# Reading a Nanobody Interface on a Blue Copper Domain

## The target and its site

The target is a blue (type 1) copper domain-containing protein from a Vanimicrobiota-group organism, *Vulcanimicrobiota bacterium*. Proteins of this family typically carry electrons by means of a bound copper ion.

Target sequence: MRKYLGALALLLTACTAGGIPSSSGGGGGGVTINISLSQFGPHSTPYGQSGGFSPSVTTVSVGTQLHFTNIDNFCCHTATLIPNATSFPSGSPFTQKATQPSGSTLSGGFSSGALQPNASSQTITADQPGTYLYGCYFHYGAPMRAAIVVQ

The binder is a nanobody, a single antibody domain that meets its target mainly through three loops, CDR1, CDR2 and CDR3.

Starting nanobody: QVQLVESGGGLVQAGDSLRLSCAASGRTSSLYVVAWFRQAPGKEREFVAAIFWRYGVGYYADSVRGRFTISKDNAKNTVNLRMNSLKSEDTAIYYCAAVDDDGGKFDLSPGYFDYWGQGTQVTVSS

Backbone model:
Amino acid sequence: MRKYLGALALLLTACTAGGIPSSSGGGGGGVTINISLSQFGPHSTPYGQSGGFSPSVTTVSVGTQLHFTNIDNFCCHTATLIPNATSFPSGSPFTQKATQPSGSTLSGGFSSGALQPNASSQTITADQPGTYLYGCYFHYGAPMRAAIVVQ
Amino acid sequence: QVQLVESGGGLVQAGDSLRLSCAASGRTSSLYVVAWFRQAPGKEREFVAAIFWRYGVGYYADSVRGRFTISKDNAKNTVNLRMNSLKSEDTAIYYCAAVDDDGGKFDLSPGYFDYWGQGTQVTVSS
């Protein structure tokens, strides 16, 4: 299999990638969540149908520093908190534009803003225990939404 | 201001391959997404695959991922759906649909799409 099998293998492993724990690739101990509408298809979670983010459910300890990176070759995606949600809403919960970065903690509310290809978000700190549901302002219903569990 | 014409439908046997084409004409520079939907008798129209017009990036329903490939031929202004390993449950009228860029938003709902072709029948016999 050639080097481009990695992209095809990612598509073939999309059926299994949602259950595979991944270590973060960041130096300095941070955790990166990758965003791709084209690579990360729908995946069932305890919170409903996830998609577009890898992992589908990210479990971290209090104090973990998180970054979101758009690995698609097109604009744009966001990671934007869905406030007060215990499961994924069936329709987009985003009533206001989330195209600008805002916030620095999970519990205080955040958005990465619109991430260009290969761009990373500001640092978002996993500041308090809990479950934080989030999604893409642009493509929520694709689906593009996922969960972070802080414990 | 965009017209879509499908072609390539037909009768095939299970396990066969088939290639659908969607020729786009008119004001195509404003397009954001071109998609294939399908509708079997007695069922709702369902999403099959989409391509982001400018970027050439494909996206697929789970039921067809790995079997179907969507691509764009820029020289012909066409979107192709190559359907491999066809099953009887793939039998449907296949529709090409498109939507203009409106703030970068995309949804899989048929109501999100402004332009539709007439459809082409695909029948998969056992």

Residues are numbered sequentially along each chain, not by an antibody scheme. The structures and all the effects described here were computed from modelled interfaces, not measured in a laboratory.

The site is made of target loops: L37, S38 and P42 on one side, F74 and C75 in the middle, and Y137 to P143 on the other. It is largely hydrophobic, with exposed backbone between the side chains. In the starting model, binder CDR2 covered L37 and F74 through F52, Y55, V57 and Y59, and D62 just beyond it rested on P42. CDR3 lay along Y137, F138 and A142, while Y32 of CDR1 hydrogen-bonded to H139. Each round below tried a pair of substitutions on the running best.

## CDR2 and CDR3 across the loops

The first round combined G58D in CDR2 with F106V in CDR3. G58 made only a slight contact with target S38, whereas F106 paired backbone to backbone with target F138. The pair was predicted to weaken binding greatly, and the starting design remained the running best. The variant could not be placed reliably, so no new contacts can be described. One possible reason is that valine offers less hydrophobic bulk than phenylalanine.

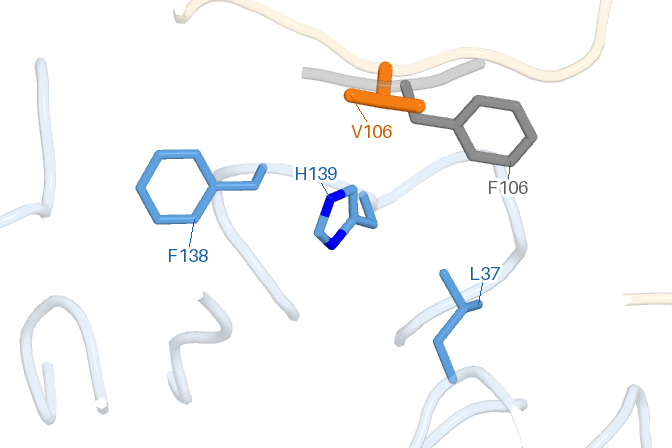
F106V laid onto the earlier design's pose, with the old side chain in gray, the new one in orange and target residues L37, F138 and H139 in blue. Each close-up shows one of several predicted models, with close polar atoms joined by dashes; a bond that most other predictions lack is treated as absent in the text.

Round two paired V57W in CDR2 with G104L in CDR3. V57 packed against target F74, and the backbone of G104 hydrogen-bonded to target H139. Together the substitutions were predicted to destabilize the complex, and they were not kept. Again the model gave no dependable placement. Tryptophan is far larger than valine and may have crowded the surface near F74.

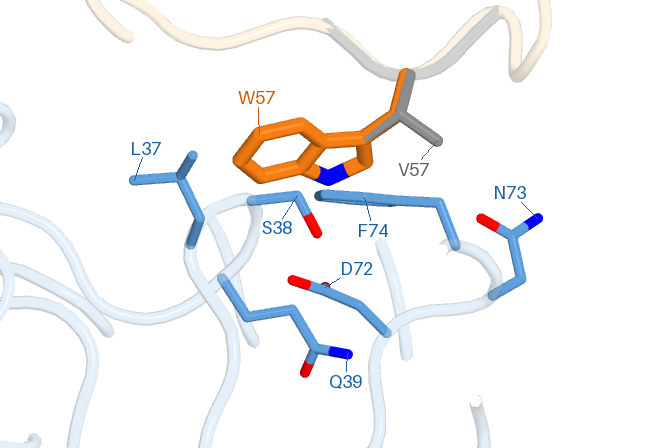
V57W laid onto the earlier design's pose, near target residues L37, F74 and N73.

Round three brought F52M and F106Q. F52, in CDR2, lay against target L37 and F74; F106 still held its backbone pairing with F138. Affinity was expected to be reduced, so the running best did not change. No trustworthy contacts emerged for either new residue. Both replacements gave up an aromatic ring, which plausibly cost hydrophobic contact, though the pair cannot show which loss mattered more.

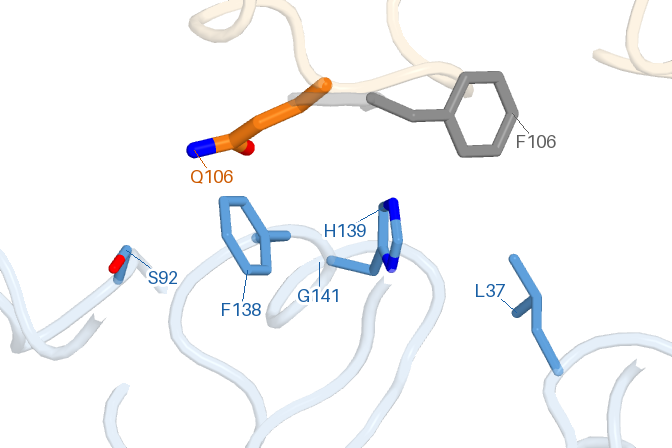
F106Q laid onto the earlier design's pose, with target residues L37, F138 and G141 among those drawn.

In round four, G58E was joined to G104A. As before, G58 only grazed S38, and the backbone of G104 hydrogen-bonded to H139. The modelled interaction became much weaker, and the starting design was retained. Where the new side chains would sit remained unresolved. Glutamate put a negative charge where glycine had none, a possible cause, but the contacts do not establish it.

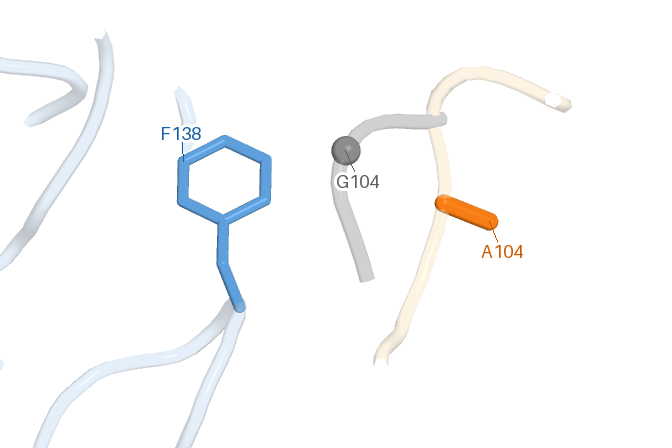
G104A laid onto the earlier design's pose, beside target residue F138.

## Y59 and the middle of CDR3

Round five tested Y59E with K105F. Y59, in CDR2, packed on target L37, and its side chain hydrogen-bonded to the backbone of A142. K105, in CDR3, lay against target Y137 and F138. This pair was predicted to weaken binding by a wide margin and was set aside. Its interface could not be modelled with any certainty. Glutamate has no ring and would bring a charge close to greasy L37, a likely handicap.

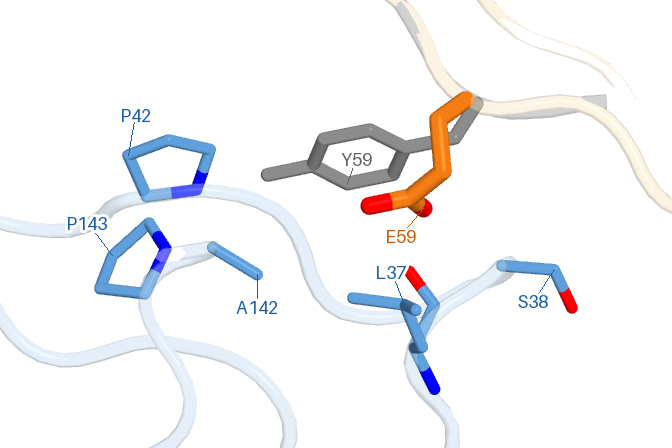
Y59E laid onto the earlier design's pose, with target residues L37, P42 and A142 among those drawn.

Round six introduced G104F and L108I, both in CDR3. G104 contributed its backbone hydrogen bond to H139, while L108 packed on target A142. The complex was predicted to be greatly stabilized, and both substitutions were carried forward. F104 now packed on target C75 and F138 and kept the backbone bond to H139. I108 stayed on A142, which F106 also reached. Phenylalanine probably helped by adding hydrophobic surface where glycine had no side chain, although the share owed to L108I is unknown.

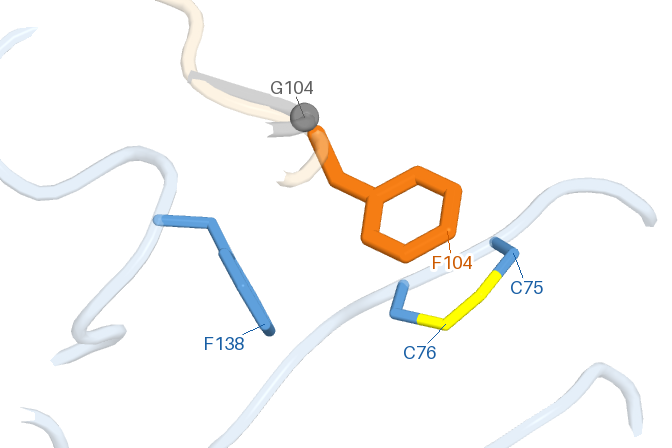
G104F in CDR3, with target residues C75, C76 and F138.

## Between F74 and H139

Round seven changed Y55T in CDR2 and G103L in CDR3. Y55 packed on target F74, and G103 made a marginal contact with F138. Binding was predicted to be much weaker, leaving the round-six design in place. The new contacts could not be determined. Threonine is smaller than tyrosine and has no ring to set against F74, which may account for part of the loss.

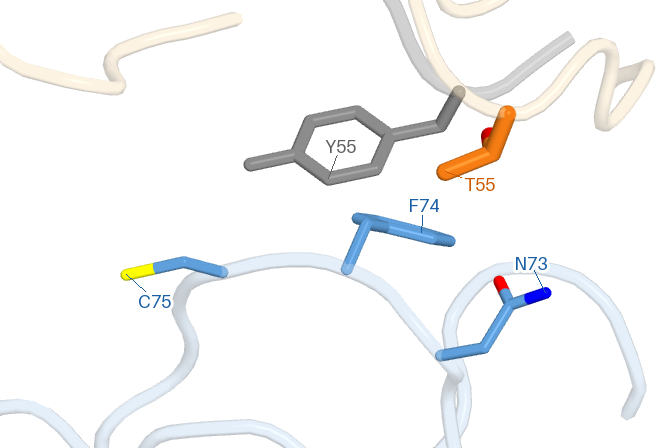
Y55T in CDR2, with target residues N73, F74 and C75.

Round eight combined Y32Q in CDR1 with F52A in CDR2. In the running best, Y32 hydrogen-bonded to H139 and, through its side chain, to the backbone of C75. F52 covered L37 and F74. Affinity was expected to fall sharply, and neither substitution was retained. No dependable arrangement of the pair was found. Alanine removes most of phenylalanine's hydrophobic bulk, so poorer cover of L37 and F74 is a reasonable inference.

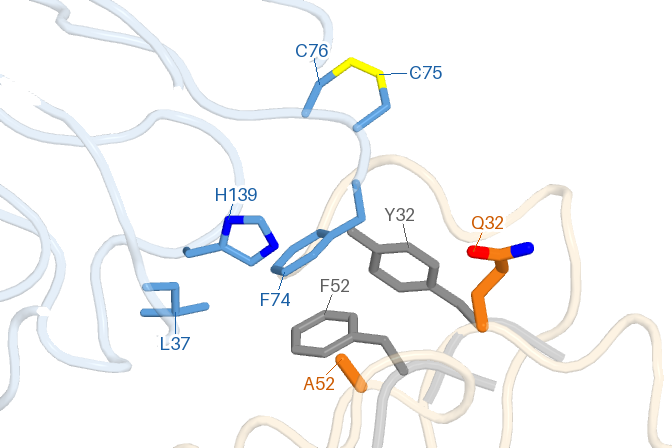
Y32Q and F52A, with target residues L37, F74, C75 and H139 among those drawn.

## The L37 and F138 surfaces

In round nine, G58R was combined with K105I. G58 still had only a slight contact with S38, and K105 packed on Y137 and F138. The modelled interaction grew stronger, and the pair joined the running best. R58 touched S38 no more than glycine had, while I105 packed on F138. I108 gained a backbone pairing with target G141, but F52 lost its contact with F74 and F104 its backbone bond to H139. Isoleucine, uncharged and hydrophobic, plausibly suits F138 better than lysine; the part played by R58 is unclear.

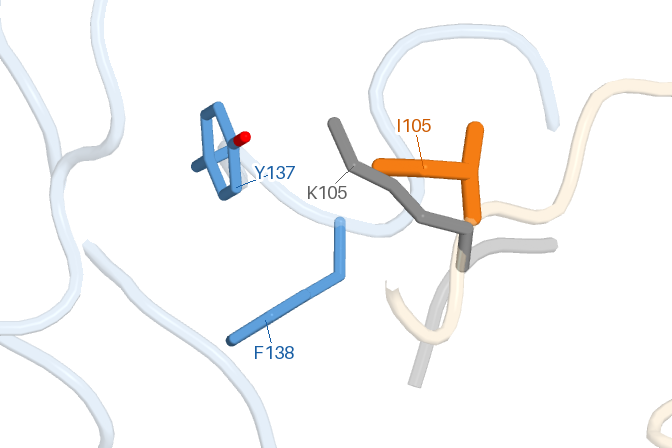
K105I in CDR3, with target residues Y137 and F138.

Round ten tried Y32D and I105Y. Y32 hydrogen-bonded to H139, and I105 packed on F138. The pair was predicted to destabilize the complex severely, so the round-nine design stood. The model offered no firm position for either side chain. Aspartate replaced a neutral aromatic residue with a small charged one, a plausible liability on this mostly greasy site.

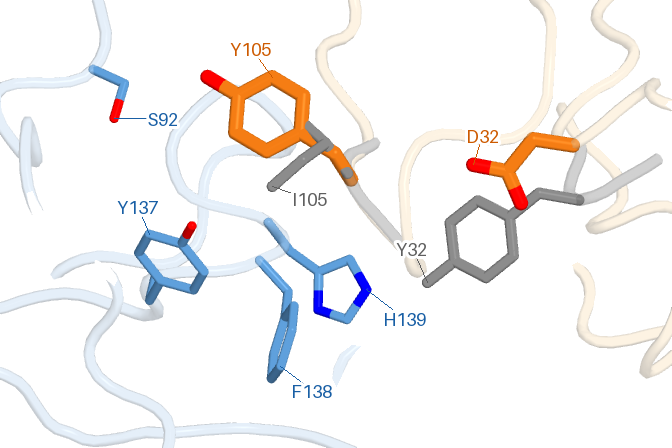
Y32D and I105Y, with target residues Y137, F138 and H139 among those drawn.

Round eleven joined F52I to G103N. F52 now packed on L37 alone, and G103 touched F138 only lightly. Binding was predicted to weaken greatly, and the substitutions were dropped. Their contacts could not be assigned. Isoleucine is hydrophobic but not aromatic, which hints that grease alone may not replace the ring at position 52, though G103N could also have contributed.

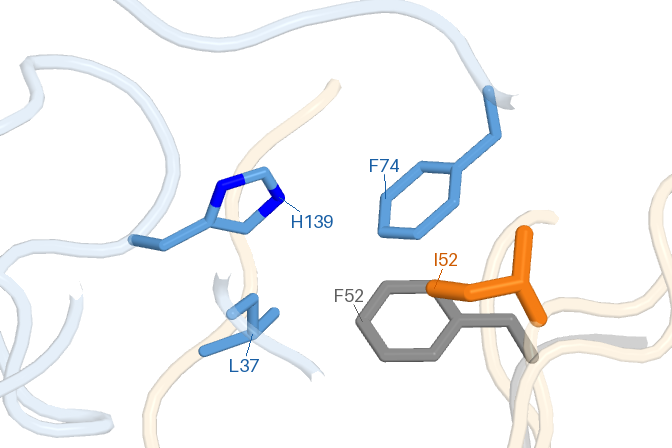
F52I in CDR2, with target residues L37, F74 and H139.

Round twelve set R58K beside F106I. R58 made its slight contact with S38; F106 paired with the backbone of F138 and packed on A142. A large loss of affinity was expected, and the running best was unchanged. Neither new residue could be located securely. Since lysine keeps arginine's positive charge, a simple change of charge does not explain the result. The loss of the ring at 106 is a likelier factor.

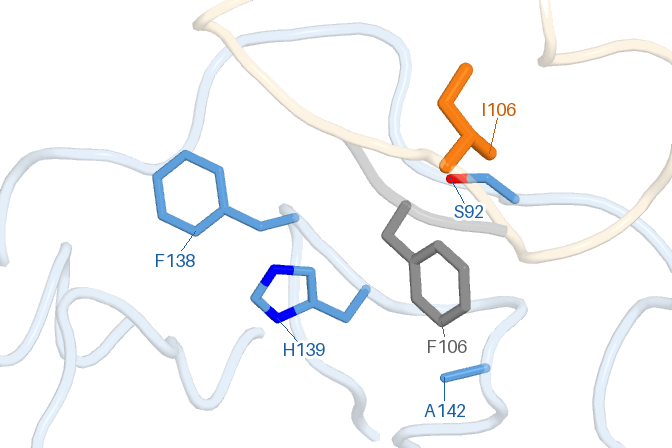
F106I laid onto the earlier design's pose, with target residues F138, H139 and A142 among those drawn.

In round thirteen, F52M accompanied F104W. F52 packed on L37, and F104 lay against F138. The modelled interaction weakened dramatically, and the pair was not adopted. The predicted arrangement was too uncertain to read. Methionine again lacked the ring that F52 had set against L37, but the larger tryptophan may equally have been at fault.

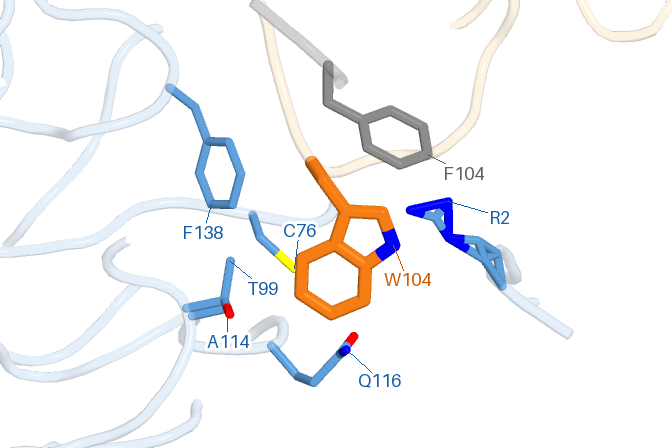
F104W in CDR3, with target residues C76, Q116 and F138 among those drawn.

## The H139 and A142 side

Round fourteen made two close replacements, F106Y and D107E. F106 paired with the backbone of F138 and packed on A142, while D107 packed on target G141. Even so, the complex was predicted to be strongly destabilized, and both original residues stayed. No reliable new contacts were available. Tyrosine adds a polar group and glutamate adds length, but nothing in the contacts shows which change was harmful.

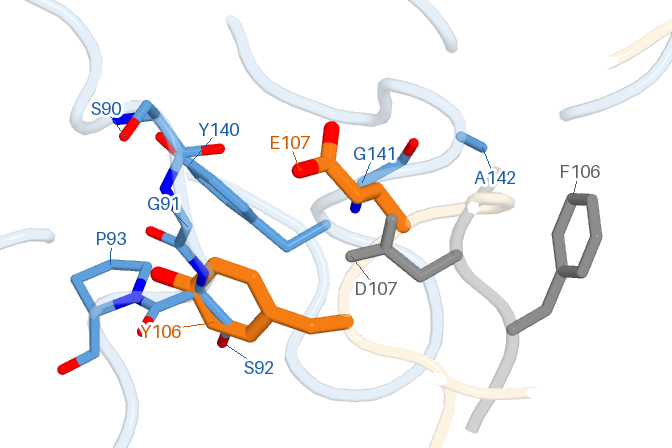
F106Y and D107E laid onto the earlier design's pose, with target residues Y140, G141 and A142 among those drawn.

Round fifteen paired Y32F with F104G, the latter returning position 104 to its starting residue. Y32 hydrogen-bonded to H139, and F104 packed on F138. The pair was predicted to strengthen binding, and it was carried forward. F32 had no steady contact with the target, and G104 only skimmed F138 and H139. The gain is therefore not explained by the contacts, which had become fewer at both positions.

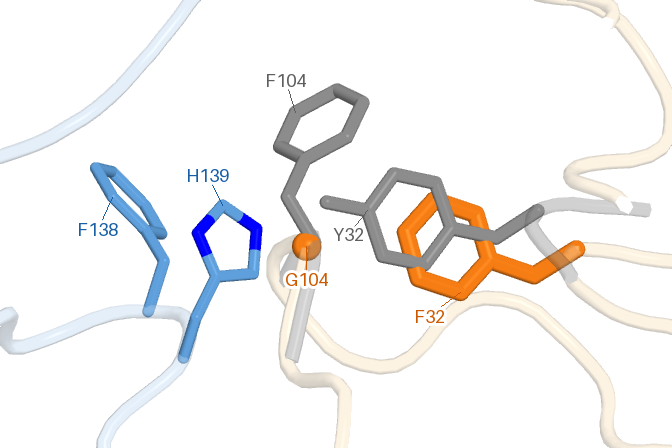
Y32F and F104G, with target residues F138 and H139.

Round sixteen returned to Y59E, now with D107A. Y59 packed on L37 and A142, and its side chain hydrogen-bonded to the backbone of A142; D107 packed on G141. Affinity was expected to drop steeply, and the round-fifteen design was kept. The variant's interface could not be resolved. As in round five, a charged, ringless side chain would suit L37 poorly, though D107A may have added to the loss.

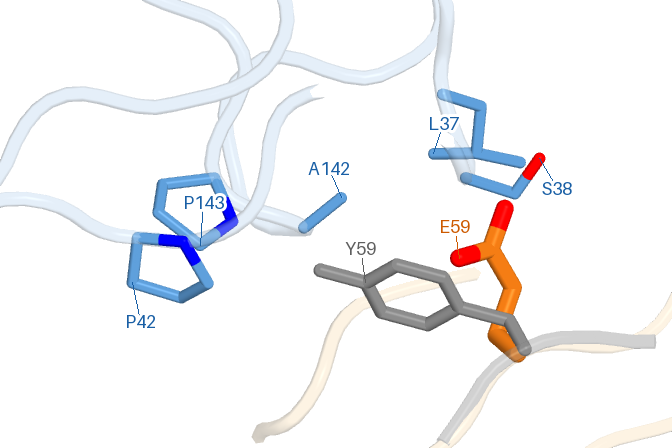
Y59E laid onto the earlier design's pose, with target residues L37, P42 and A142 among those drawn.

## The whole interface

The best design overall was therefore the one from round fifteen. It differed from the start by Y32F, G58R, K105I and L108I, and was predicted to bind much more strongly.

Final nanobody: QVQLVESGGGLVQAGDSLRLSCAASGRTSSLFVVAWFRQAPGKEREFVAAIFWRYGVRYYADSVRGRFTISKDNAKNTVNLRMNSLKSEDTAIYYCAAVDDDGGIFDISPGYFDYWGQGTQVTVSS

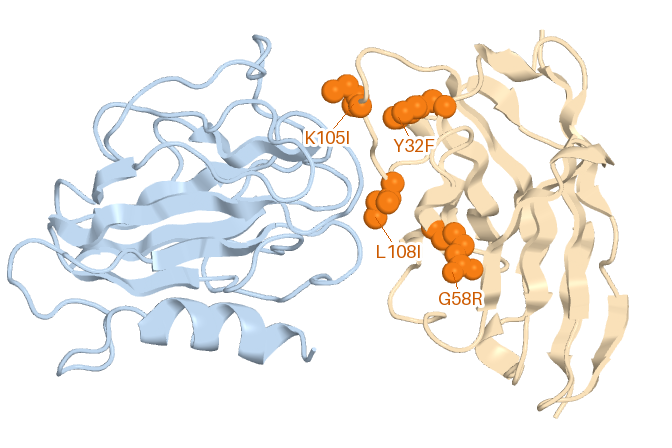
The whole final complex, with the target in pale blue, the binder in pale orange and the side chains that differ from the start as orange spheres.

## What this target wants from a binder

The predictions favor a hydrophobic, partly aromatic binder surface with a few well-placed backbone hydrogen bonds. In CDR2, F52 covered L37, V57 packed on F74, and Y59 combined packing on L37 and A142 with a side-chain hydrogen bond to the backbone of A142. Methionine, alanine and isoleucine at 52, and glutamate at 59, all appeared only in weakened pairs. Keeping an aromatic ring at both positions is the safer choice, although no substitution was tested alone.

In CDR3, the predictions favor a hydrophobic side chain at 105 against Y137 and F138; isoleucine did well there, while phenylalanine and tyrosine appeared only in losing pairs. Phenylalanine at 106, D107 on G141 and isoleucine at 108 complete the contact, with backbone pairings from 106 to F138 and from 108 to G141. Every replacement tried at 106 or 107 came in a weakened pair.

Other positions call for more caution. At 104, both glycine and phenylalanine occurred in improved designs, so neither is clearly required. At 32, phenylalanine was accepted but glutamine and aspartate were not, which argues against polar or charged replacements. Arginine at 58 came with a gain, yet its contact was slight. Acidic residues at 32, 58 and 59 are best avoided, as is tryptophan at 57, with the reminder that each was judged alongside a partner.